Engineer: The target is a universal stress protein family protein: MAIAVGFTTKPEGQAALSTAVSEARLRNLSIVAVVPEDADLEAARTQLAESGVPHEVRPCQDLQPLADALLELAETSTVEFIVIGLRRRTPVGKLLLGSNAQRILLDAPCPVVAVKARTDG

The starting nanobody, numbered sequentially along its chain: ELQLVESGGGLVQAGGSLTVSCAASGRTIINYYMGWSRQAPGKERELVAVIDSDGYPAYADTVKGRFTISRDNAKNTLYLQMNSLKPEDTAMYYCAAMDWRTRKPEYWGQGTQVTVSG

Computed backbone of the complex, before any changes:
């Protein structure tokens, strides 16, 4: 039983990982972190090792979008929910769901937890 | 009509770095999947990097770890930072805007040449 999370070192990816760790502790679950940037793999491994939560860190496959990787994981294994980070993104500062978030919210076979980065949008 | 214009190509030695840019006009790129493809002489055009509207990238295995795609929606601009360049990276680099569901390019730029010597 696992929580799936998309991780980058950007603020929204950090917020998503932090939330996934908190929820995994509360529920005694493991984490599968999917990491689209190879440069971020070591940060993911380090942060998850420091958390003490059982985990797996996976890079994305060749040209595989993060949304596809998370949805595939949720469809082929026992995933309690997906955690994704959102960022603010209109010229006027209004929150806008990007294609990654829209795809996951529409297609996920499990609950989705959407987390905002707190400081910038 | 979305128009895409690449720039920043040039000659660089193997092991070097180069950033190419794609300026978009006519329409915002905010809702597009953006990407870089390349075509070497005598080869088919191949997709090397994409970035969704949330800023999450995906890379071909041949460039992963060496290339970084990014976007600046406020400037309506897409970037590709290329590090540790190899002679086999020599190609015309094209910017594309794509429908995220089909990953089918709707708009292309005219390309910028990157040549890696050594």
């Amino acid at each position: 039983m696992a929580i799936a999370v998309g991780f980058t070192t950007k603020p929204e990816g950090q917020a998503a990982l932090s939330t996934a760790v908190s929820e995994a502790r509360l529920r005694n679950l493991s984490i599968v972190a999917v990491v689209p940037e190879d440069a971020d793999l070591e940060a993911a491994r380090t942060q998850l090792a420091e958390s003490g939560v059982p985990h797996e860190v996976r890079p994305c496959q060749d040209l595989q979008p993060l949304a596809d990787a998370l949805l595939e994981l949720a469809e082929t294994s026992t995933v309690e929910f997906i955690v994704i980070g959102l960022r603010r993104r209109t010229p006027v500062g209004k929150l806008l769901l990007g294609s990654n978030a829209q795809r996951i919210l529409l297609d996920a076979p499990c609950p989705v937890v959407a987390v905002k980065a707190r400081t910038d949008g | 009509e979305l128009q895409l214009v690449e720039s920043g190509g040039g000659l660089v030695q193997a092991g070097g770095s180069l950033t190419v840019s794609c300026a978009a006009s006519g329409r915002t790129i905010i809702n597009y999947y953006m990407g870089w493809s390349r075509q070497a002489p005598g080869k088919e055009r191949e997709l090397v990097a994409v970035i969704d509207s949330d800023g999450y990238p995906a890379y071909a295995d041949t460039v992963k770890g060496r290339f970084t795609i990014s976007r600046d929606n406020a400037k309506n601009t897409l970037y590709l930072q290329m590090n540790s360049l190899k002679p086999e990276d020599t190609a015309m680099y094209y910017c594309a805007a794509m429908d995220w569901r089909t990953r089918k390019p709707e708009y292309w730029g005219q390309g910028t040449q990157v040549t890696v010597s050594g």

Analyst: All structures and binding outcomes here are computed predictions, not measurements.

Engineer: Would you expect I30Q with D54Q to help this binder engage the target?

Analyst: No, they should hinder it badly. Binder D54, in CDR2, forms a salt bridge with target R89 and hydrogen bonds to the target's N100 backbone, while I30, in CDR1, only grazes R89. The variant has no reliable pose. Losing the charge may matter, but the mutations aren't separated.

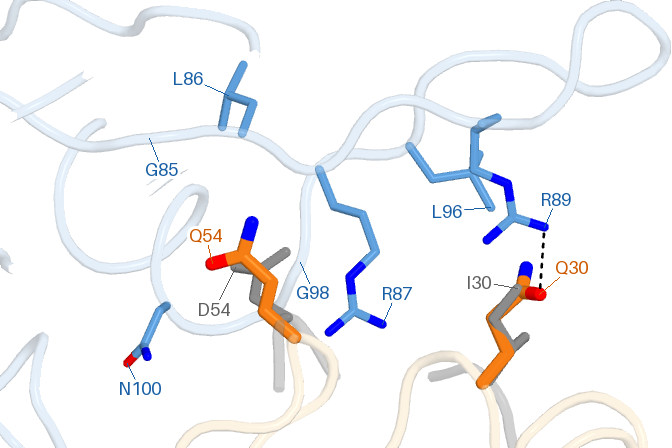
D54Q and I30Q, with old side chains gray, new ones orange, and target residues including R89, G98 and N100 blue. Each close-up shows one of several predicted models, with close polar atoms joined by dashes; only those that persist from model to model count as bonds in the text.

Engineer: Does predicted binding rise after D54Y with P57S?

Analyst: No, it falls sharply, leaving no dependable pose. The binder gives up both its aspartate and the CDR2 proline resting against target P36 and E37. Either loss could be responsible.

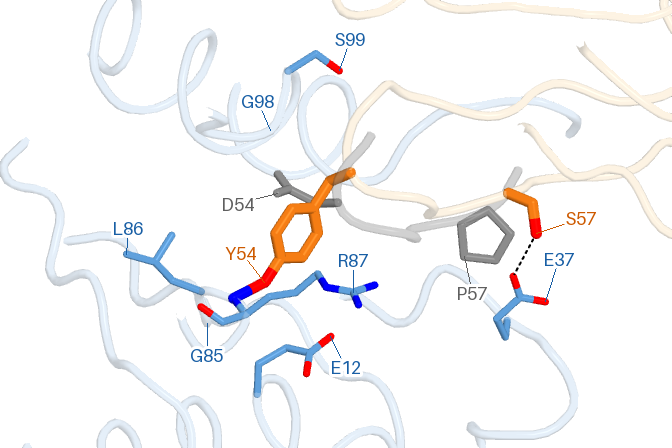
D54Y and P57S, with target E37, R87 and G98.

Engineer: Is D54F with Y59L expected to increase affinity?

Analyst: No, a large decrease is expected, with no convincing placement. Binder Y59, in CDR2, hydrogen bonds to target E37 and pairs backbones with target L63. Leucine cannot supply that side-chain bond, nor phenylalanine the salt bridge at 54.

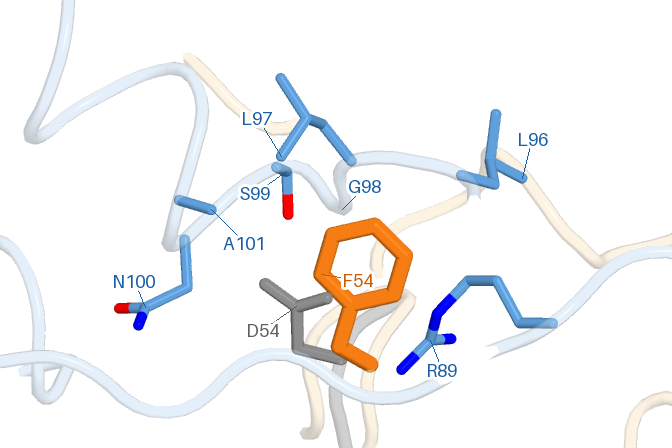
D54F laid onto the earlier pose, with target R89, G98 and N100.

Engineer: Should I30S with Y33Q help engagement?

Analyst: Yes, it should, and both mutations enter the running best. In CDR1, Y33 lay against target P65 and S99; Q33 just brushes S99, and binder S30 has no lasting contact. Binder S53 loses its bonds to S99, while binder D52 and D61 gain bonds to the target backbone at N100 and D62, respectively. Less bulk may let the binder settle differently.

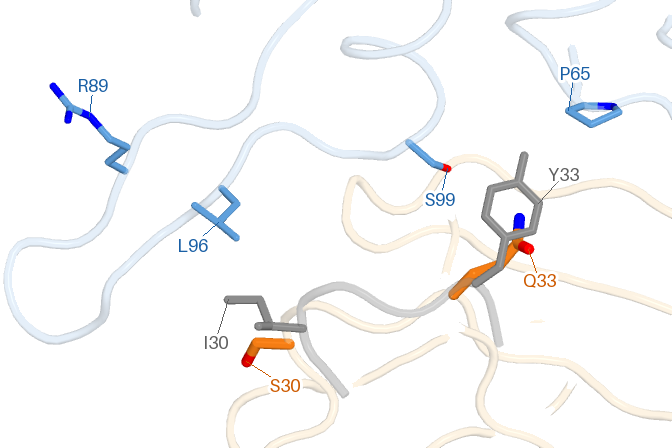
Y33Q and I30S, with target P65, R89 and S99.

Engineer: Does modelled binding rise after the reversal Q33Y?

Analyst: No, it falls. Tyrosine adds only a glancing contact with target P65, and binder D52 and Y56 lose their bonds to the target backbone at N100 and G85. Glutamine itself therefore contributes, perhaps by letting CDR2 sit better.

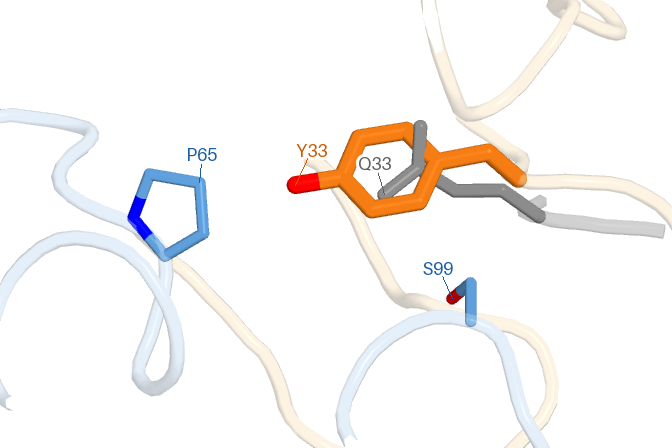
Q33Y, with target P65 and S99.

Engineer: Is Y56S expected to increase affinity?

Analyst: No, a decrease is expected. This CDR2 tyrosine lies against target T8, L66 and N100 and bonds to the target's G85 backbone. Serine scarcely reaches N100, suggesting that a hydroxyl needs the ring's reach and packing surface here.

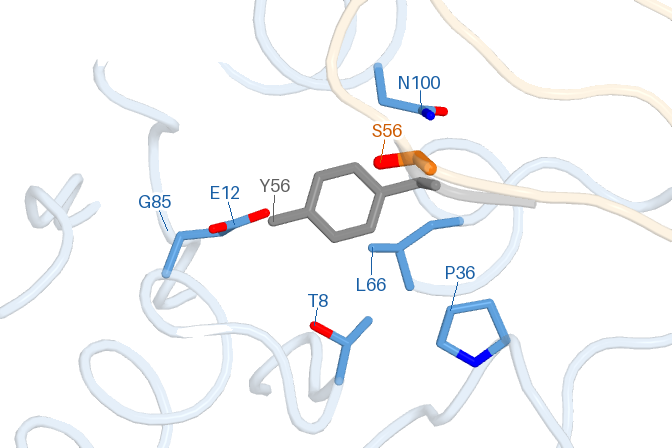
Y56S, with target T8, L66, G85 and N100.

Engineer: Would you expect A58M with W100Y to help?

Analyst: No, engagement should suffer greatly. Binder A58, in CDR2, touches target L63, and binder W100, in CDR3, leans on target S99 and Q102. The variant has no trustworthy pose, and this trial cannot say which mutation is responsible.

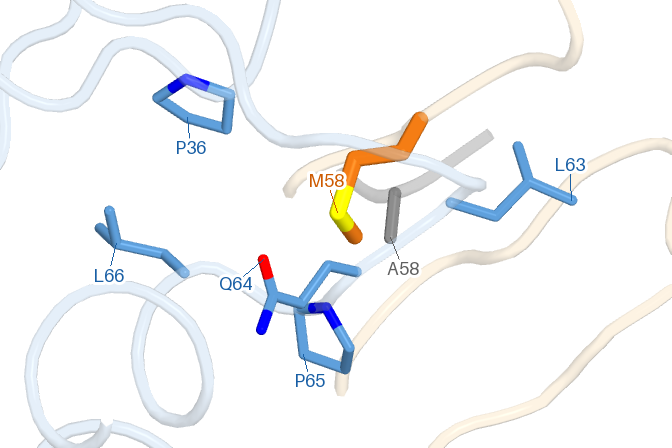
A58M, with target L63, Q64 and P65.

Engineer: Determine whether predicted binding rises after P57F.

Analyst: No, it falls steeply, and the binder's placement becomes uncertain. Proline fits against target P36 and E37 and restricts its own backbone. Phenylalanine may be too bulky, or leave CDR2 too flexible.

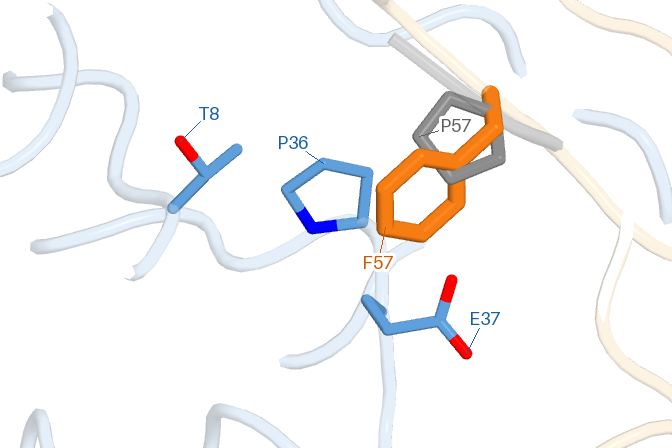
P57F laid onto the earlier pose, with target T8, P36 and E37.

Engineer: Is P57M expected to increase affinity?

Analyst: No, a large decrease is expected, again without a reliable pose. Even a flexible hydrophobic chain fails to replace proline beside target P36 and E37, which suggests the compact ring matters.

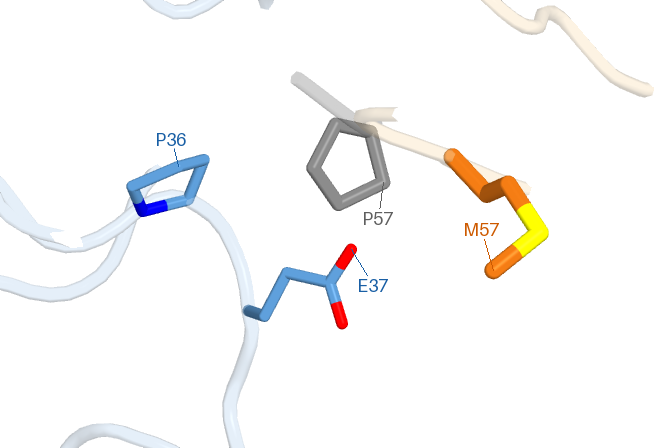
P57M, with target P36 and E37.

Engineer: Would you expect D54G to help engagement?

Analyst: No, it should hinder it severely. In the running best, binder D54 touches target G98 and bonds to its backbone. With glycine, no clear pose emerges, plausibly because that bond is unavailable and the loop loosens.

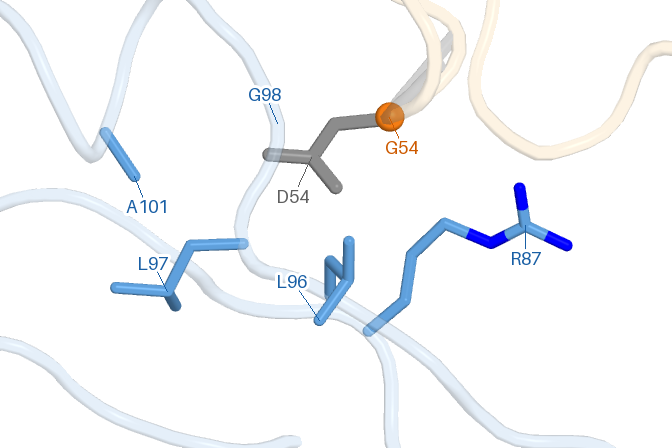
D54G laid onto the earlier pose, with target R87, L97 and G98.

Engineer: Does computed binding rise after S53I with A58T?

Analyst: No, it falls. In CDR2, I53 keeps the backbone bond to target R87 and adds contact with target G98, while T58 extends from target L63 to Q64 and P65. Binder R103 gains a bond to L63's backbone, but binder D52 loses its bond to target N100. That loss may outweigh the additions.

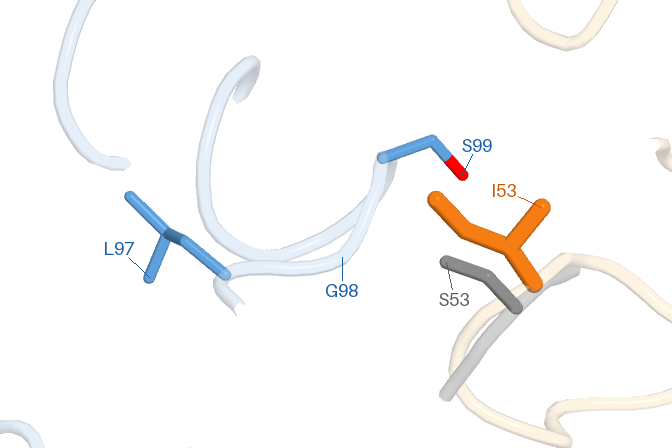
S53I, with target L97, G98 and S99.

Engineer: Is P57W with W100H expected to increase affinity?

Analyst: No, a large decrease is expected, with no dependable pose. The old residues met target P36 and E37, and S99 and Q102, respectively. Given the earlier replacements, losing proline could suffice, so histidine's effect is unknown.

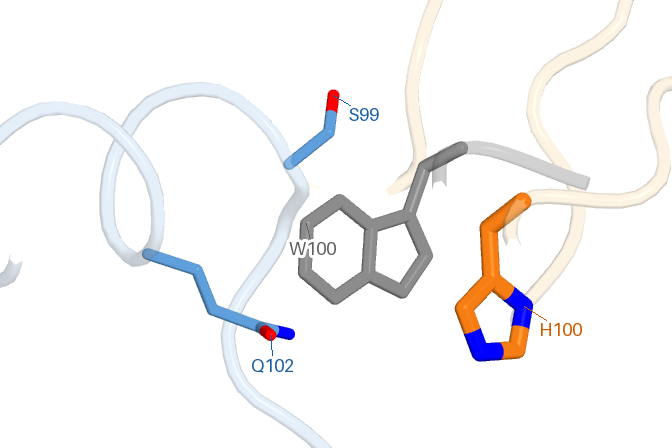
W100H laid onto the earlier pose, with target S99 and Q102.

Engineer: Would you expect W100Y alone to help?

Analyst: Yes, it should help greatly, and it joins the running best. Tyrosine keeps tryptophan's contacts with target S99 and Q102 and adds a hydrogen bond to S99's backbone. Binder Q33 now bonds to S99, and binder S53 to the target's G98 backbone. The hydroxyl seems to complete a polar network. This also implicates A58M in the earlier pairing.

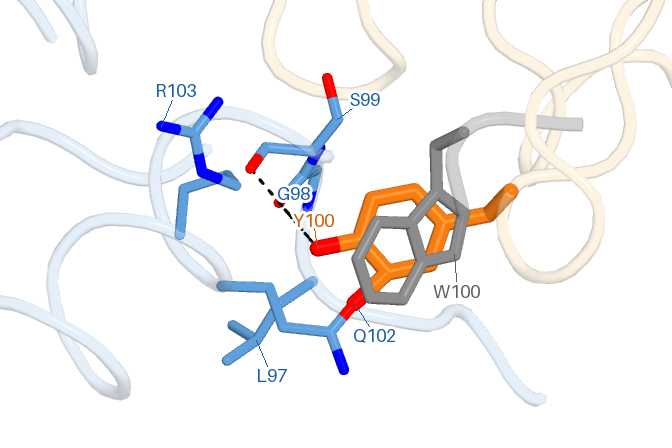
W100Y, with target G98, S99 and Q102.

Engineer: Does predicted binding rise after S30T with R103H in the binder?

Analyst: No, it falls sharply, and no reliable pose remains. Neither S30 in CDR1 nor R103 in CDR3 holds a consistent target contact in the running best, so the contacts don't explain this.

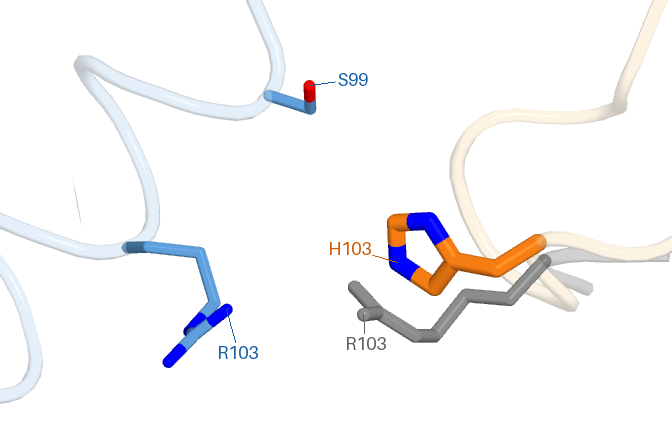
Binder R103H laid onto the earlier pose, with target S99 and R103.

Engineer: Is N31W expected to increase affinity?

Analyst: No, a decrease is expected. N31, in CDR1, nestles against target L95 and L96 and bonds to L96's backbone. Tryptophan meets target G93 instead. Despite its leucines, this loop appears to suit a small polar partner that can reach its backbone.

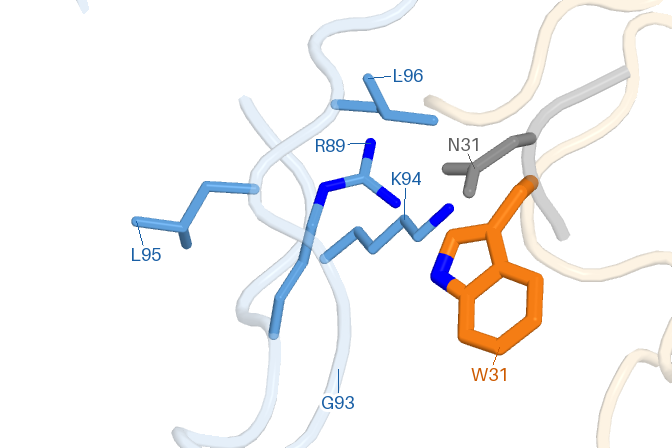
N31W, with target G93, L95 and L96.

Engineer: Should P57F help engagement now that binder Y100 is present?

Analyst: No, it should still hinder it badly. Proline rests on target P36, whereas phenylalanine yields no convincing placement. The improved CDR3 apparently cannot compensate.

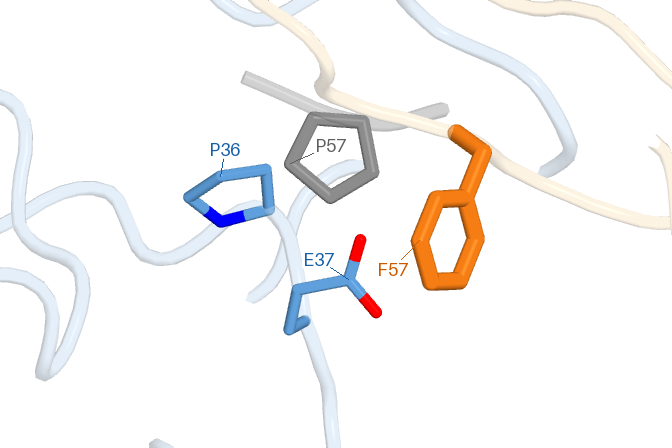
P57F, with target P36 and E37.

Engineer: Determine whether modelled binding rises after D54Q with Y59H.

Analyst: No, it falls steeply, with no clear pose. Binder D54 now touches target L86, bonds to the target backbone at R87 and G98, and pairs with target R89's charge. Neutral glutamine may not sustain that network, and histidine may miss tyrosine's bond to target E37. Their shares are unresolved.

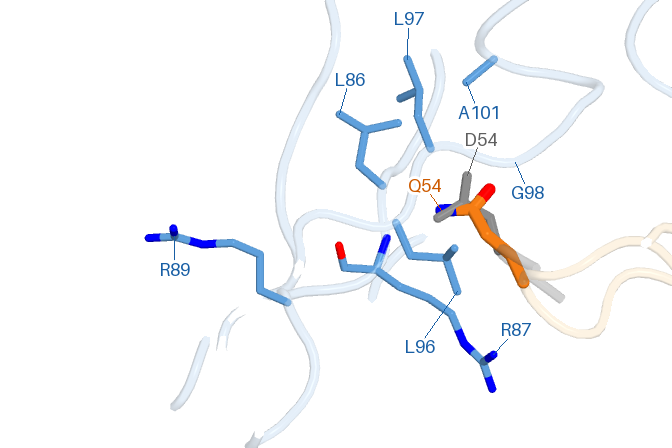
D54Q, with target L86, R87, R89 and G98.

Engineer: Is Y100F expected to increase affinity?

Analyst: No, a large decrease is expected, without a trustworthy pose. Phenylalanine lacks only the hydroxyl that bonds to target S99's backbone. Tryptophan held a pose without that bond, perhaps through its broader surface, so the smaller ring seems to need it.

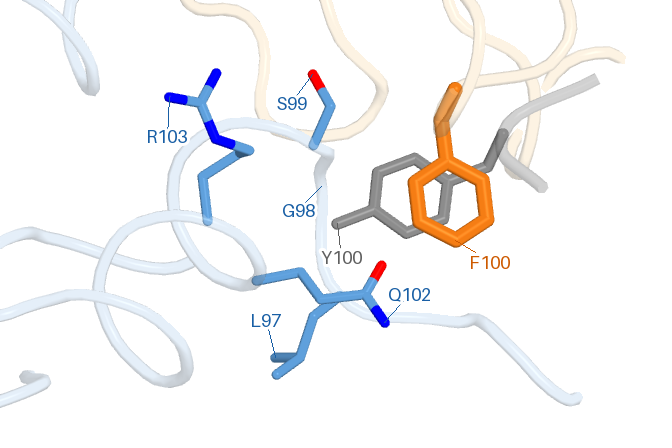
Y100F laid onto the earlier pose, with target G98, S99 and Q102.

Engineer: Which design is best overall?

Analyst: The one carrying I30S, Y33Q and W100Y, predicted to bind far better than the start: ELQLVESGGGLVQAGGSLTVSCAASGRTISNYQMGWSRQAPGKERELVAVIDSDGYPAYADTVKGRFTISRDNAKNTLYLQMNSLKPEDTAMYYCAAMDYRTRKPEYWGQGTQVTVSG

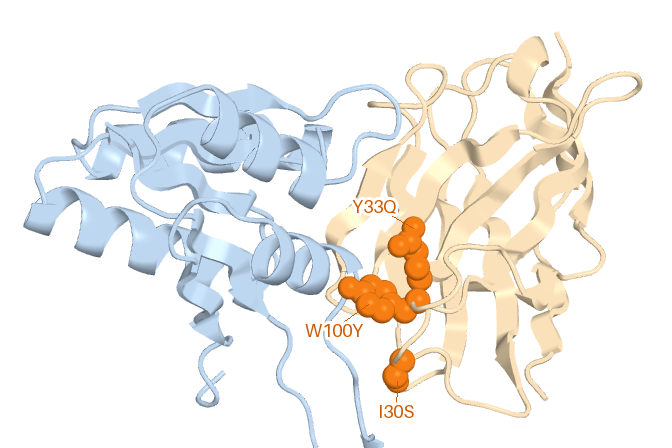
The final complex, with the target pale blue, the binder pale orange and side chains that differ from the start as orange spheres.

Engineer: What does this target want from a binder?

Analyst: The predictions favor polar side chains that hydrogen bond along the target's L96 to N100 stretch, largely to its backbone. The binder supplies asparagine at 31, glutamine at 33, aspartates at 52 and 54, serine at 53 and tyrosine at 100, with D54 also pairing with target R89.

They also favor binder Y56 reaching target G85, compact P57 against target P36, and probably a small residue at 58 beside target L63. Binder Y59 bonds to target E37, though it never changes alone, and D52 is untested.

They disfavor replacing the binder's D54 or P57, shrinking Y56, putting bulky aromatics at 31 or 33, and removing Y100's hydroxyl. Extra packing appears a poor trade when it costs a hydrogen bond to the target's backbone.